The target was the addiction module toxin, HicA family, from the Parcubacteria group.

Target sequence: MKPAEMLRVLLKAGFVIIRTRGSHILLRHPVTKRATTVLMHSGDLYRRTIANTLKQAGLPVKEFLRLLKH

Starting nanobody, numbered sequentially along the chain: QVQLVESGGGLVQAGGSLRLSCAASGFTFHIYNSGWYRQAPGKEREFVAAINGGYKKNYYADSVKGRFTISRDNAKNTVYLQMNSLKPEDTAVYYCAVYDFDRFGGGVFEIYWGQGTQVTVSS

Predicted starting complex, target first:
Amino acid sequence: MKPAEMLRVLLKAGFVIIRTRGSHILLRHPVTKRATTVLMHSGDLYRRTIANTLKQAGLPVKEFLRLLKH
Amino acid sequence: QVQLVESGGGLVQAGGSLRLSCAASGFTFHIYNSGWYRQAPGKEREFVAAINGGYKKNYYADSVKGRFTISRDNAKNTVYLQMNSLKPEDTAVYYCAVYDFDRFGGGVFEIYWGQGTQVTVSS
């Protein structure tokens, strides 16, 4: 999965972009206050990077898969 | 080329209201997320409000919730921020932002910022 696809899922989950620094995009959920970062690059995300992003976001894998479909 | 133009800033007394506008050109607005941010002197830019384009759900920072309303007019490609019950703490340069996604997914991501409009709230 590409960084832009992860970013799209986070936005669908209610995260908002609060800052960008170069290729780093910082997102925060305005209700849960959880924050996570997406590094924008041309390659696919490693599985470990995906897992860490979801953990930081507090986004369960089931909900992630649901948002990815839509 | 995408352009964002903010307007509607100015000087207002505490308790007053202002309406900010962000006119966008160069892309279709209804596909994209958009938001308002603000930066006071000596502080980092902070989130104020956002529209999630896909879900049409609005989000607000706690400090403005109940006082500010974000809205969108797709026909005019314009995002608004209605600011009511203004406080001196709301004094900042307000920026709009629009987030662009690859139409086919998985590709290029771009974020576009406006030039900013000054809002000053006097006591």

All structures and outcomes described here were computed, and none was measured in an experiment.

The first variant combined the binder mutations Asn33→Gln, Asn52→His, Gly106→Pro and Ile111→Glu, and was predicted to be advantageous. In CDR1, Asn33 had only grazed target Leu11, whereas the longer Gln33 lay against target Val16 and Ile17 and hydrogen-bonded to the Ile17 backbone. In CDR2, His52 kept a hydrogen bond to the target backbone at Leu11 and added another at Phe15. In CDR3, Glu111 gave up packing on target Ile17 but hydrogen-bonded to Thr20, while Pro106 made no lasting contact. The added hydrogen bonds may explain the gain, and this variant became the incumbent, the best design so far.

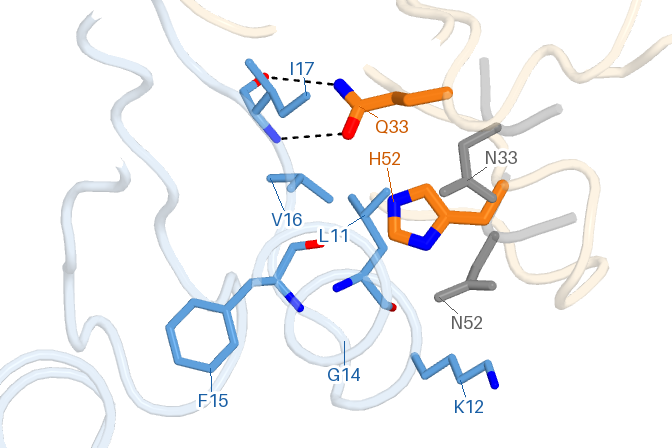
Asn52→His and Asn33→Gln near target Leu11, Phe15, Val16 and Ile17, with old side chains gray, new ones orange and target residues blue. These views use one predicted model apiece and draw its polar contacts as dashes; the discussion ignores those that don't recur across predictions.

With Tyr55→Leu, Tyr59→Asp, Phe101→Leu and Gly107→Ala, the modelled interaction got weaker. In CDR2, Leu55 lost target Lys12 and Asp59 lost target Gly14. In CDR3, Phe101 had covered Ala4, Leu7 and Leu11 on the target helix, but Leu101 reached only Leu7 and Arg8. Ala107 met target Lys2, which apparently did not make up for the missing aromatic rings.

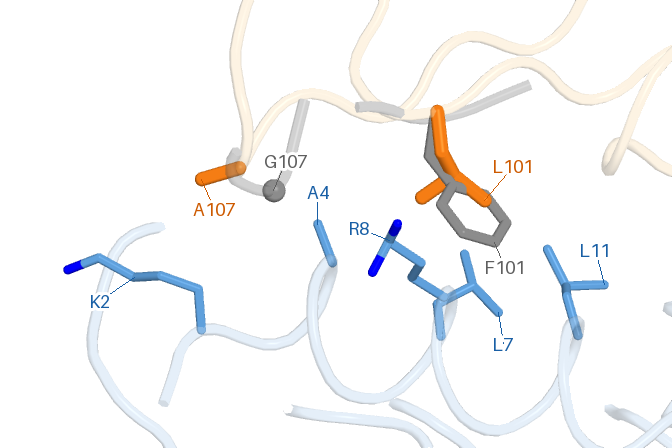
Phe101→Leu and Gly107→Ala near target Lys2, Leu7 and Arg8, with the old binder overlaid on the new pose.

Tyr55→Asp, Phe101→Trp and Gly107→Tyr were together predicted to be tolerated, and the incumbent stayed. Asp55 left target Lys12, and the bulky Trp101 only brushed target Arg8. Tyr107 rested against target Lys2 and Ser42, whereas glycine had made little contact, and may have offset those losses.

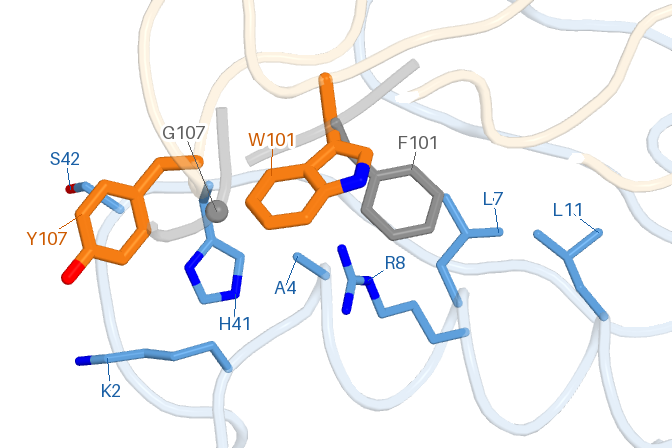
Phe101→Trp and Gly107→Tyr with target Lys2, Arg8, Leu11 and Ser42.

Gln33→Phe, Tyr99→Ile and Asp102→Leu were expected to hurt badly. In the incumbent, Gln33 bonded to the target backbone, Tyr99 in CDR3 covered target Ile17 and Thr20, and Asp102 formed a salt bridge with target Arg8. Nonpolar side chains cannot make such polar links, but the variant could not be placed reliably, so the cause remained uncertain.

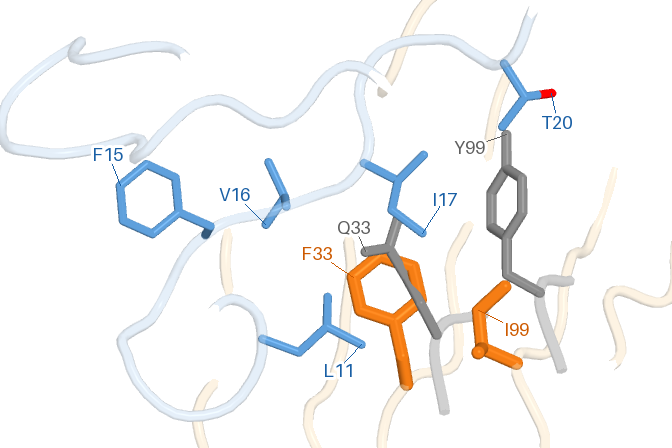
Gln33→Phe and Tyr99→Ile beside target Val16, Ile17 and Thr20.

Gly54→Val with Tyr99→Phe made the modelled interaction stronger. Phe99 covered target Ile17 and Thr20 as tyrosine had, suggesting that the hydroxyl was dispensable, and CDR2 position 54 had no stable contact before or after. These contacts did not explain the gain, though elsewhere binder Tyr55 picked up target Leu11 and a hydrogen bond to the Arg8 backbone, and binder Phe109 regained target Ile17. Both mutations were carried forward.

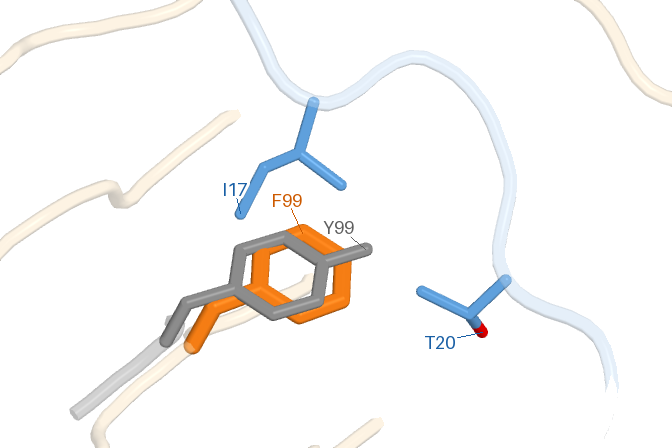
Tyr99→Phe beside target Ile17 and Thr20.

A variant carrying Tyr59→His, Phe99→His and Phe109→Val was predicted to be severely damaging, and no dependable pose emerged. Tyr59 had rested on target Gly14, Val16 and Pro30, and Phe99 on target Ile17 and Thr20. Phe109 in CDR3 had spanned target Leu7, Ile17, Thr20, Ile25 and Met40. Smaller or more polar side chains probably suited these largely hydrophobic surfaces poorly.

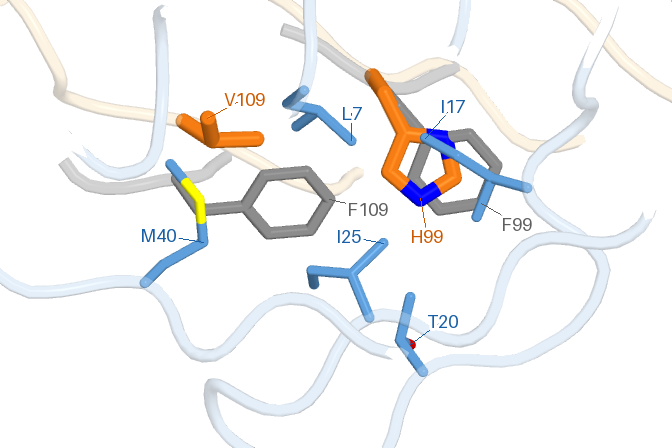
Phe109→Val and Phe99→His, overlaid on the earlier pose, near target Leu7, Ile17, Ile25 and Met40.

Tyr32→Gly, Phe99→Gly and Phe101→Ala were expected to hurt greatly. Tyr32 in CDR1 and Phe101 had both leaned on the target helix around Arg8 and Leu11, while Phe99 covered the target strand. Stripping these rings presumably removed much of the buried surface, and the complex could not be modelled with confidence.

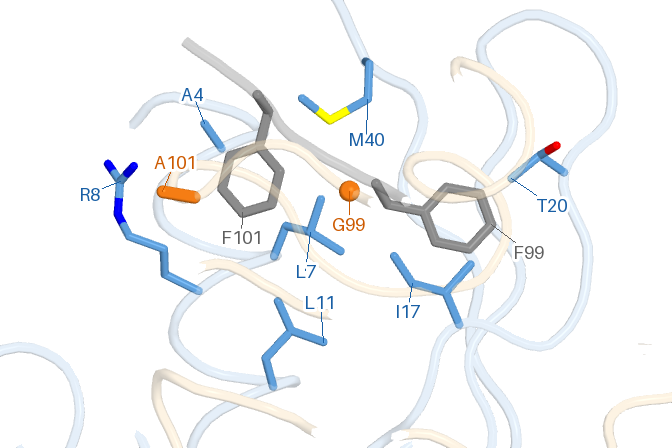
Phe101→Ala and Phe99→Gly, overlaid on the earlier pose, near target Leu7, Leu11 and Ile17.

After His52→Asn, Tyr55→Val and Lys57→Ser, all in CDR2, the modelled interaction got much stronger. Asn52, the starting residue, shed histidine's packing but kept the hydrogen bonds to the target backbone at Leu11 and Phe15. Val55 sat on target Gly14 instead of the helix, and position 57 still had no stable contact. Meanwhile binder Val54 reached target Lys12, framework Glu44 switched its salt bridge from target Arg19 to Arg21, and framework Asp62 lost its bridge to target Lys33. Smaller side chains may have let the loop seat better, though the contacts did not explain so large a gain. This variant became the incumbent.

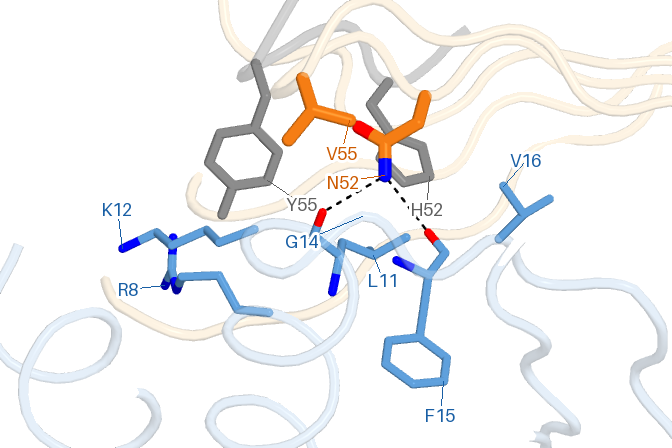
His52→Asn and Tyr55→Val near target Leu11, Lys12, Gly14 and Phe15.

Gln33→Arg, Phe99→Tyr, Phe101→Arg and Phe109→Met were predicted to be highly damaging, leaving no trustworthy pose. Tyr99 had served in earlier incumbents, so suspicion fell on the other mutations. The arginines replaced a backbone-binding amide and a helix-covering ring near a positively charged target surface, while methionine removed the ring from the hydrophobic patch around target Ile25.

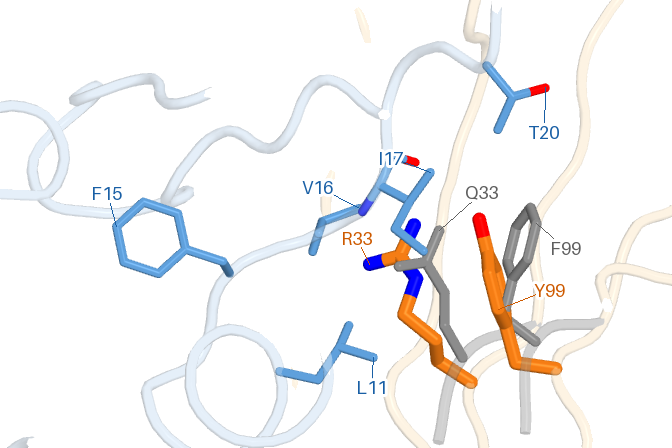
Gln33→Arg and Phe99→Tyr, overlaid on the earlier pose, near target Val16, Ile17 and Thr20.

The combination of Tyr32→Phe, Ala50→Pro, Phe99→His and Phe109→Arg was expected to hurt severely. Phe32 lacked the hydroxyl for a hydrogen bond to target Arg8, and proline may have distorted the binder strand beside target Val16. His99 and Arg109 brought polarity and charge where rings had covered target Ile17. Without a reliable pose, these explanations stayed tentative.

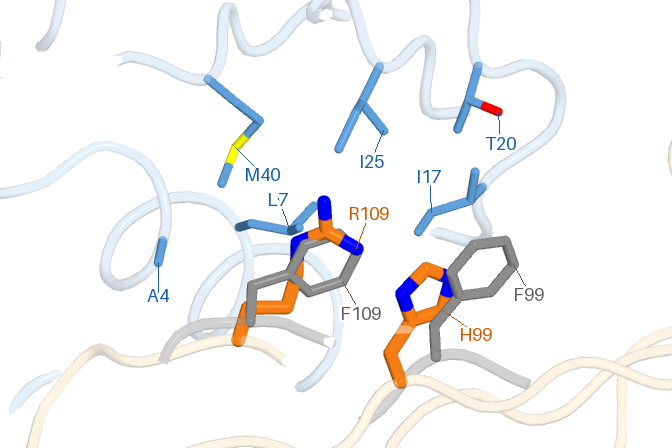
Phe109→Arg and Phe99→His with target Leu7, Ile17, Ile25 and Met40.

Gly53→Val and Gly107→Ser left the modelled interaction about the same. CDR2 position 53 made no lasting contact either way, and Ser107 touched target Glu5, where glycine had skimmed Ala4 and Arg8. Both positions seemed peripheral, and neither mutation was kept.

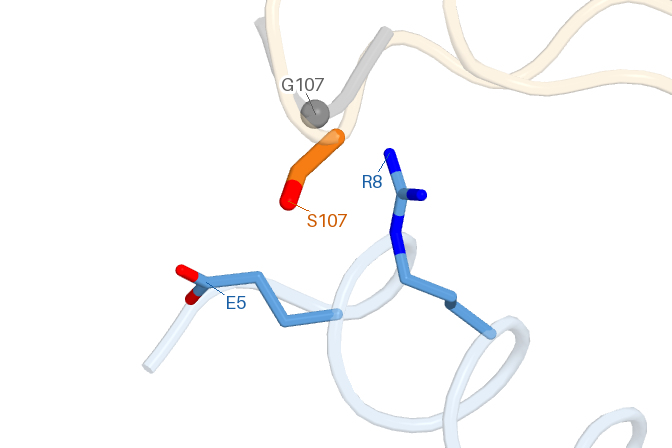
Gly107→Ser near target Glu5 and Arg8.

With Asn52→Ile, Val54→Ile, Gly107→Trp and Phe109→Tyr, the modelled interaction got far weaker. The pose shifted: Ile52 touched target Leu11 and Val16 without asparagine's hydrogen bonds, position 54 moved from target Lys12 to Ile17, and Trp107 met target Arg19. Tyr109 lay on target Ile18 and Arg28, away from the hydrophobic patch, and binder Tyr32 lost the helix. Losing the backbone bonds, or the cost of burying a hydroxyl, may have driven the move.

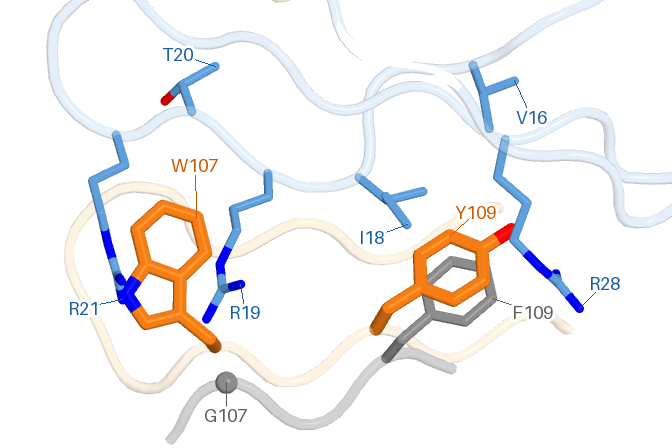
Phe109→Tyr and Gly107→Trp near target Ile18, Arg19 and Arg28, with the old binder overlaid on the new pose.

Phe101→Tyr paired with Gly107→Phe was predicted to be very damaging. Phe101 had covered target Ala4, Leu7, Arg8 and Leu11, but Tyr101 held none of them, and binder Tyr32 lost its hydrogen bond to target Arg8. Phe107 gained target Lys2 and Glu5. The helix face may have accommodated the added hydroxyl poorly, although neither mutation was tested alone.

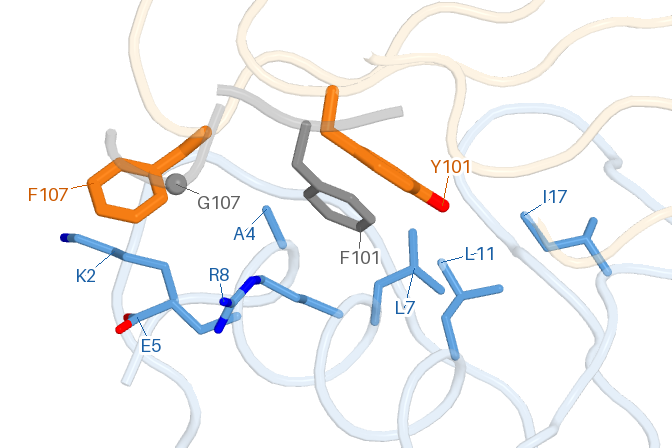
Phe101→Tyr and Gly107→Phe with target Lys2, Glu5, Leu7, Arg8 and Leu11.

Ala50→Thr, Phe99→His and Phe109→Arg were expected to hurt substantially, and gave no credible pose. Ala50 had scarcely reached target Val16, whereas both phenylalanines had packed around target Ile17. Because His99 and Arg109 fared as badly with threonine at position 50 as with proline, the loss of those rings was the likelier cause.

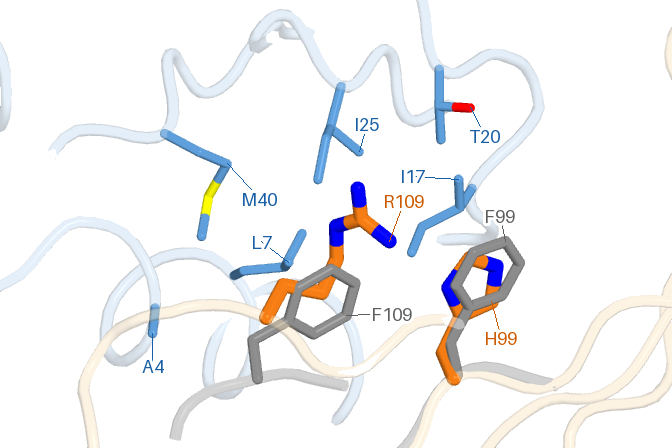
Phe109→Arg and Phe99→His, overlaid on the earlier pose, near target Ile17, Thr20, Ile25 and Met40.

Tyr32→Glu, Val55→Thr, Phe101→Arg and Glu111→Gln weakened the modelled interaction. Glu32 replaced a hydrogen bond to target Arg8 with a salt bridge, Thr55 exchanged target Gly14 for Lys12, and Gln111 turned a glancing contact with target Thr20 into a hydrogen bond. However, Arg101 put a like charge beside target Arg8, and binder Asp102 lost its salt bridge there. Repulsion and lost hydrophobic packing probably outweighed the new polar links.

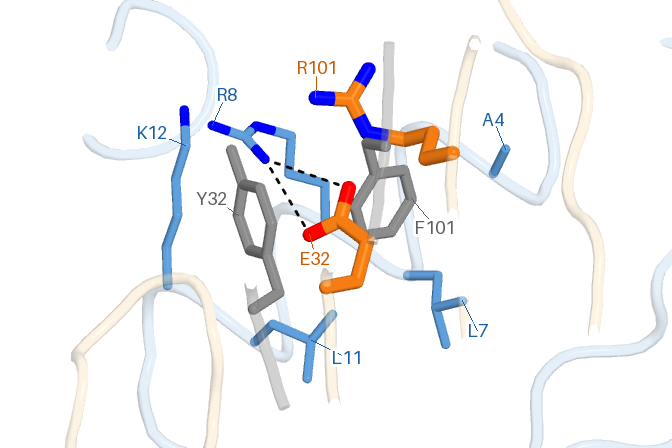
Phe101→Arg and Tyr32→Glu near target Leu7, Arg8 and Leu11.

Tyr59→Met, Asp102→Phe, Gly107→Tyr and Phe109→Met were predicted to be damaging. Met59 preserved tyrosine's packing but not its hydrogen bond to target Arg28, and Phe102 traded the salt bridge with target Arg8 for packing along the helix. Met109 stayed in the hydrophobic patch but lost target Ile17. Tyr107 spread over the target around Lys2 and His41 and hydrogen-bonded to Asp44, yet this wider rim contact evidently did not compensate.

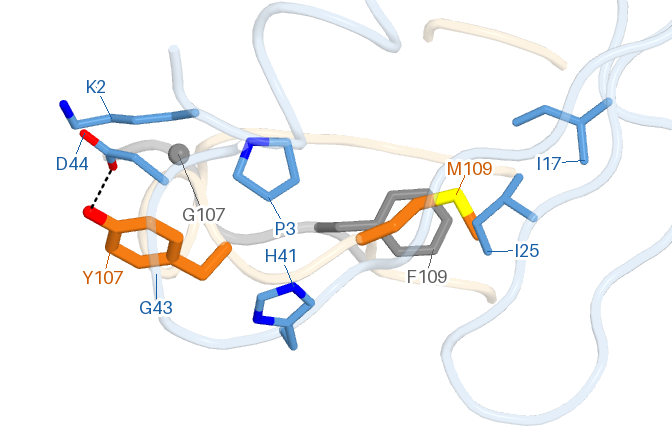
Phe109→Met and Gly107→Tyr near target Lys2, Ile17, Ile25 and Asp44, with the old binder overlaid on the new pose.

The best design overall was therefore the eighth variant, which differed from the start by Asn33→Gln, Gly54→Val, Tyr55→Val, Lys57→Ser, Tyr99→Phe, Gly106→Pro and Ile111→Glu. Its modelled interaction was far stronger than that of the starting nanobody, and its interface was predicted with confidence.

Final sequence: QVQLVESGGGLVQAGGSLRLSCAASGFTFHIYQSGWYRQAPGKEREFVAAINGVVKSNYYADSVKGRFTISRDNAKNTVYLQMNSLKPEDTAVYYCAVFDFDRFGPGVFEEYWGQGTQVTVSS

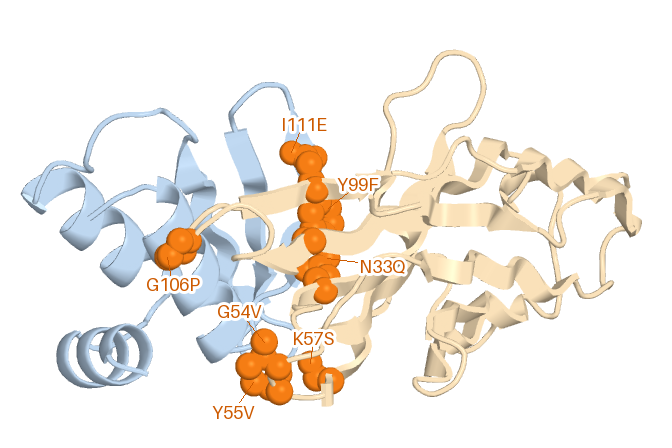
The whole final complex, with the target pale blue, the binder pale orange and side chains that differ from the start as orange spheres.

Against this target, the predictions favored a hydrophobic CDR3 core: Phe101 on the target helix at Leu7 and Leu11, Phe99 on target Ile17 and Thr20, and Phe109 among target Leu7, Ile17, Ile25 and Met40. Around it, they favored polar side chains that bond to the target backbone, namely binder Gln33, Asn52 and framework Tyr37, with binder Phe47 and Tyr59 covering target Val16 and Ile18. Target arginines were met by acids or tyrosines: Arg8 by binder Tyr32 and Asp102, Arg21 by binder Glu44, and Arg28 by binder Tyr59. Compact valines at binder positions 54 and 55 suited the end of the target helix.

The predictions disfavored variants that shrank the core rings or made them polar, placed positive charge near target Arg8, or swapped backbone-binding side chains for hydrophobic ones, and no variant with added bulk at binder position 107 came out ahead. Since mutations always came in groups, these preferences were inferred from patterns across variants.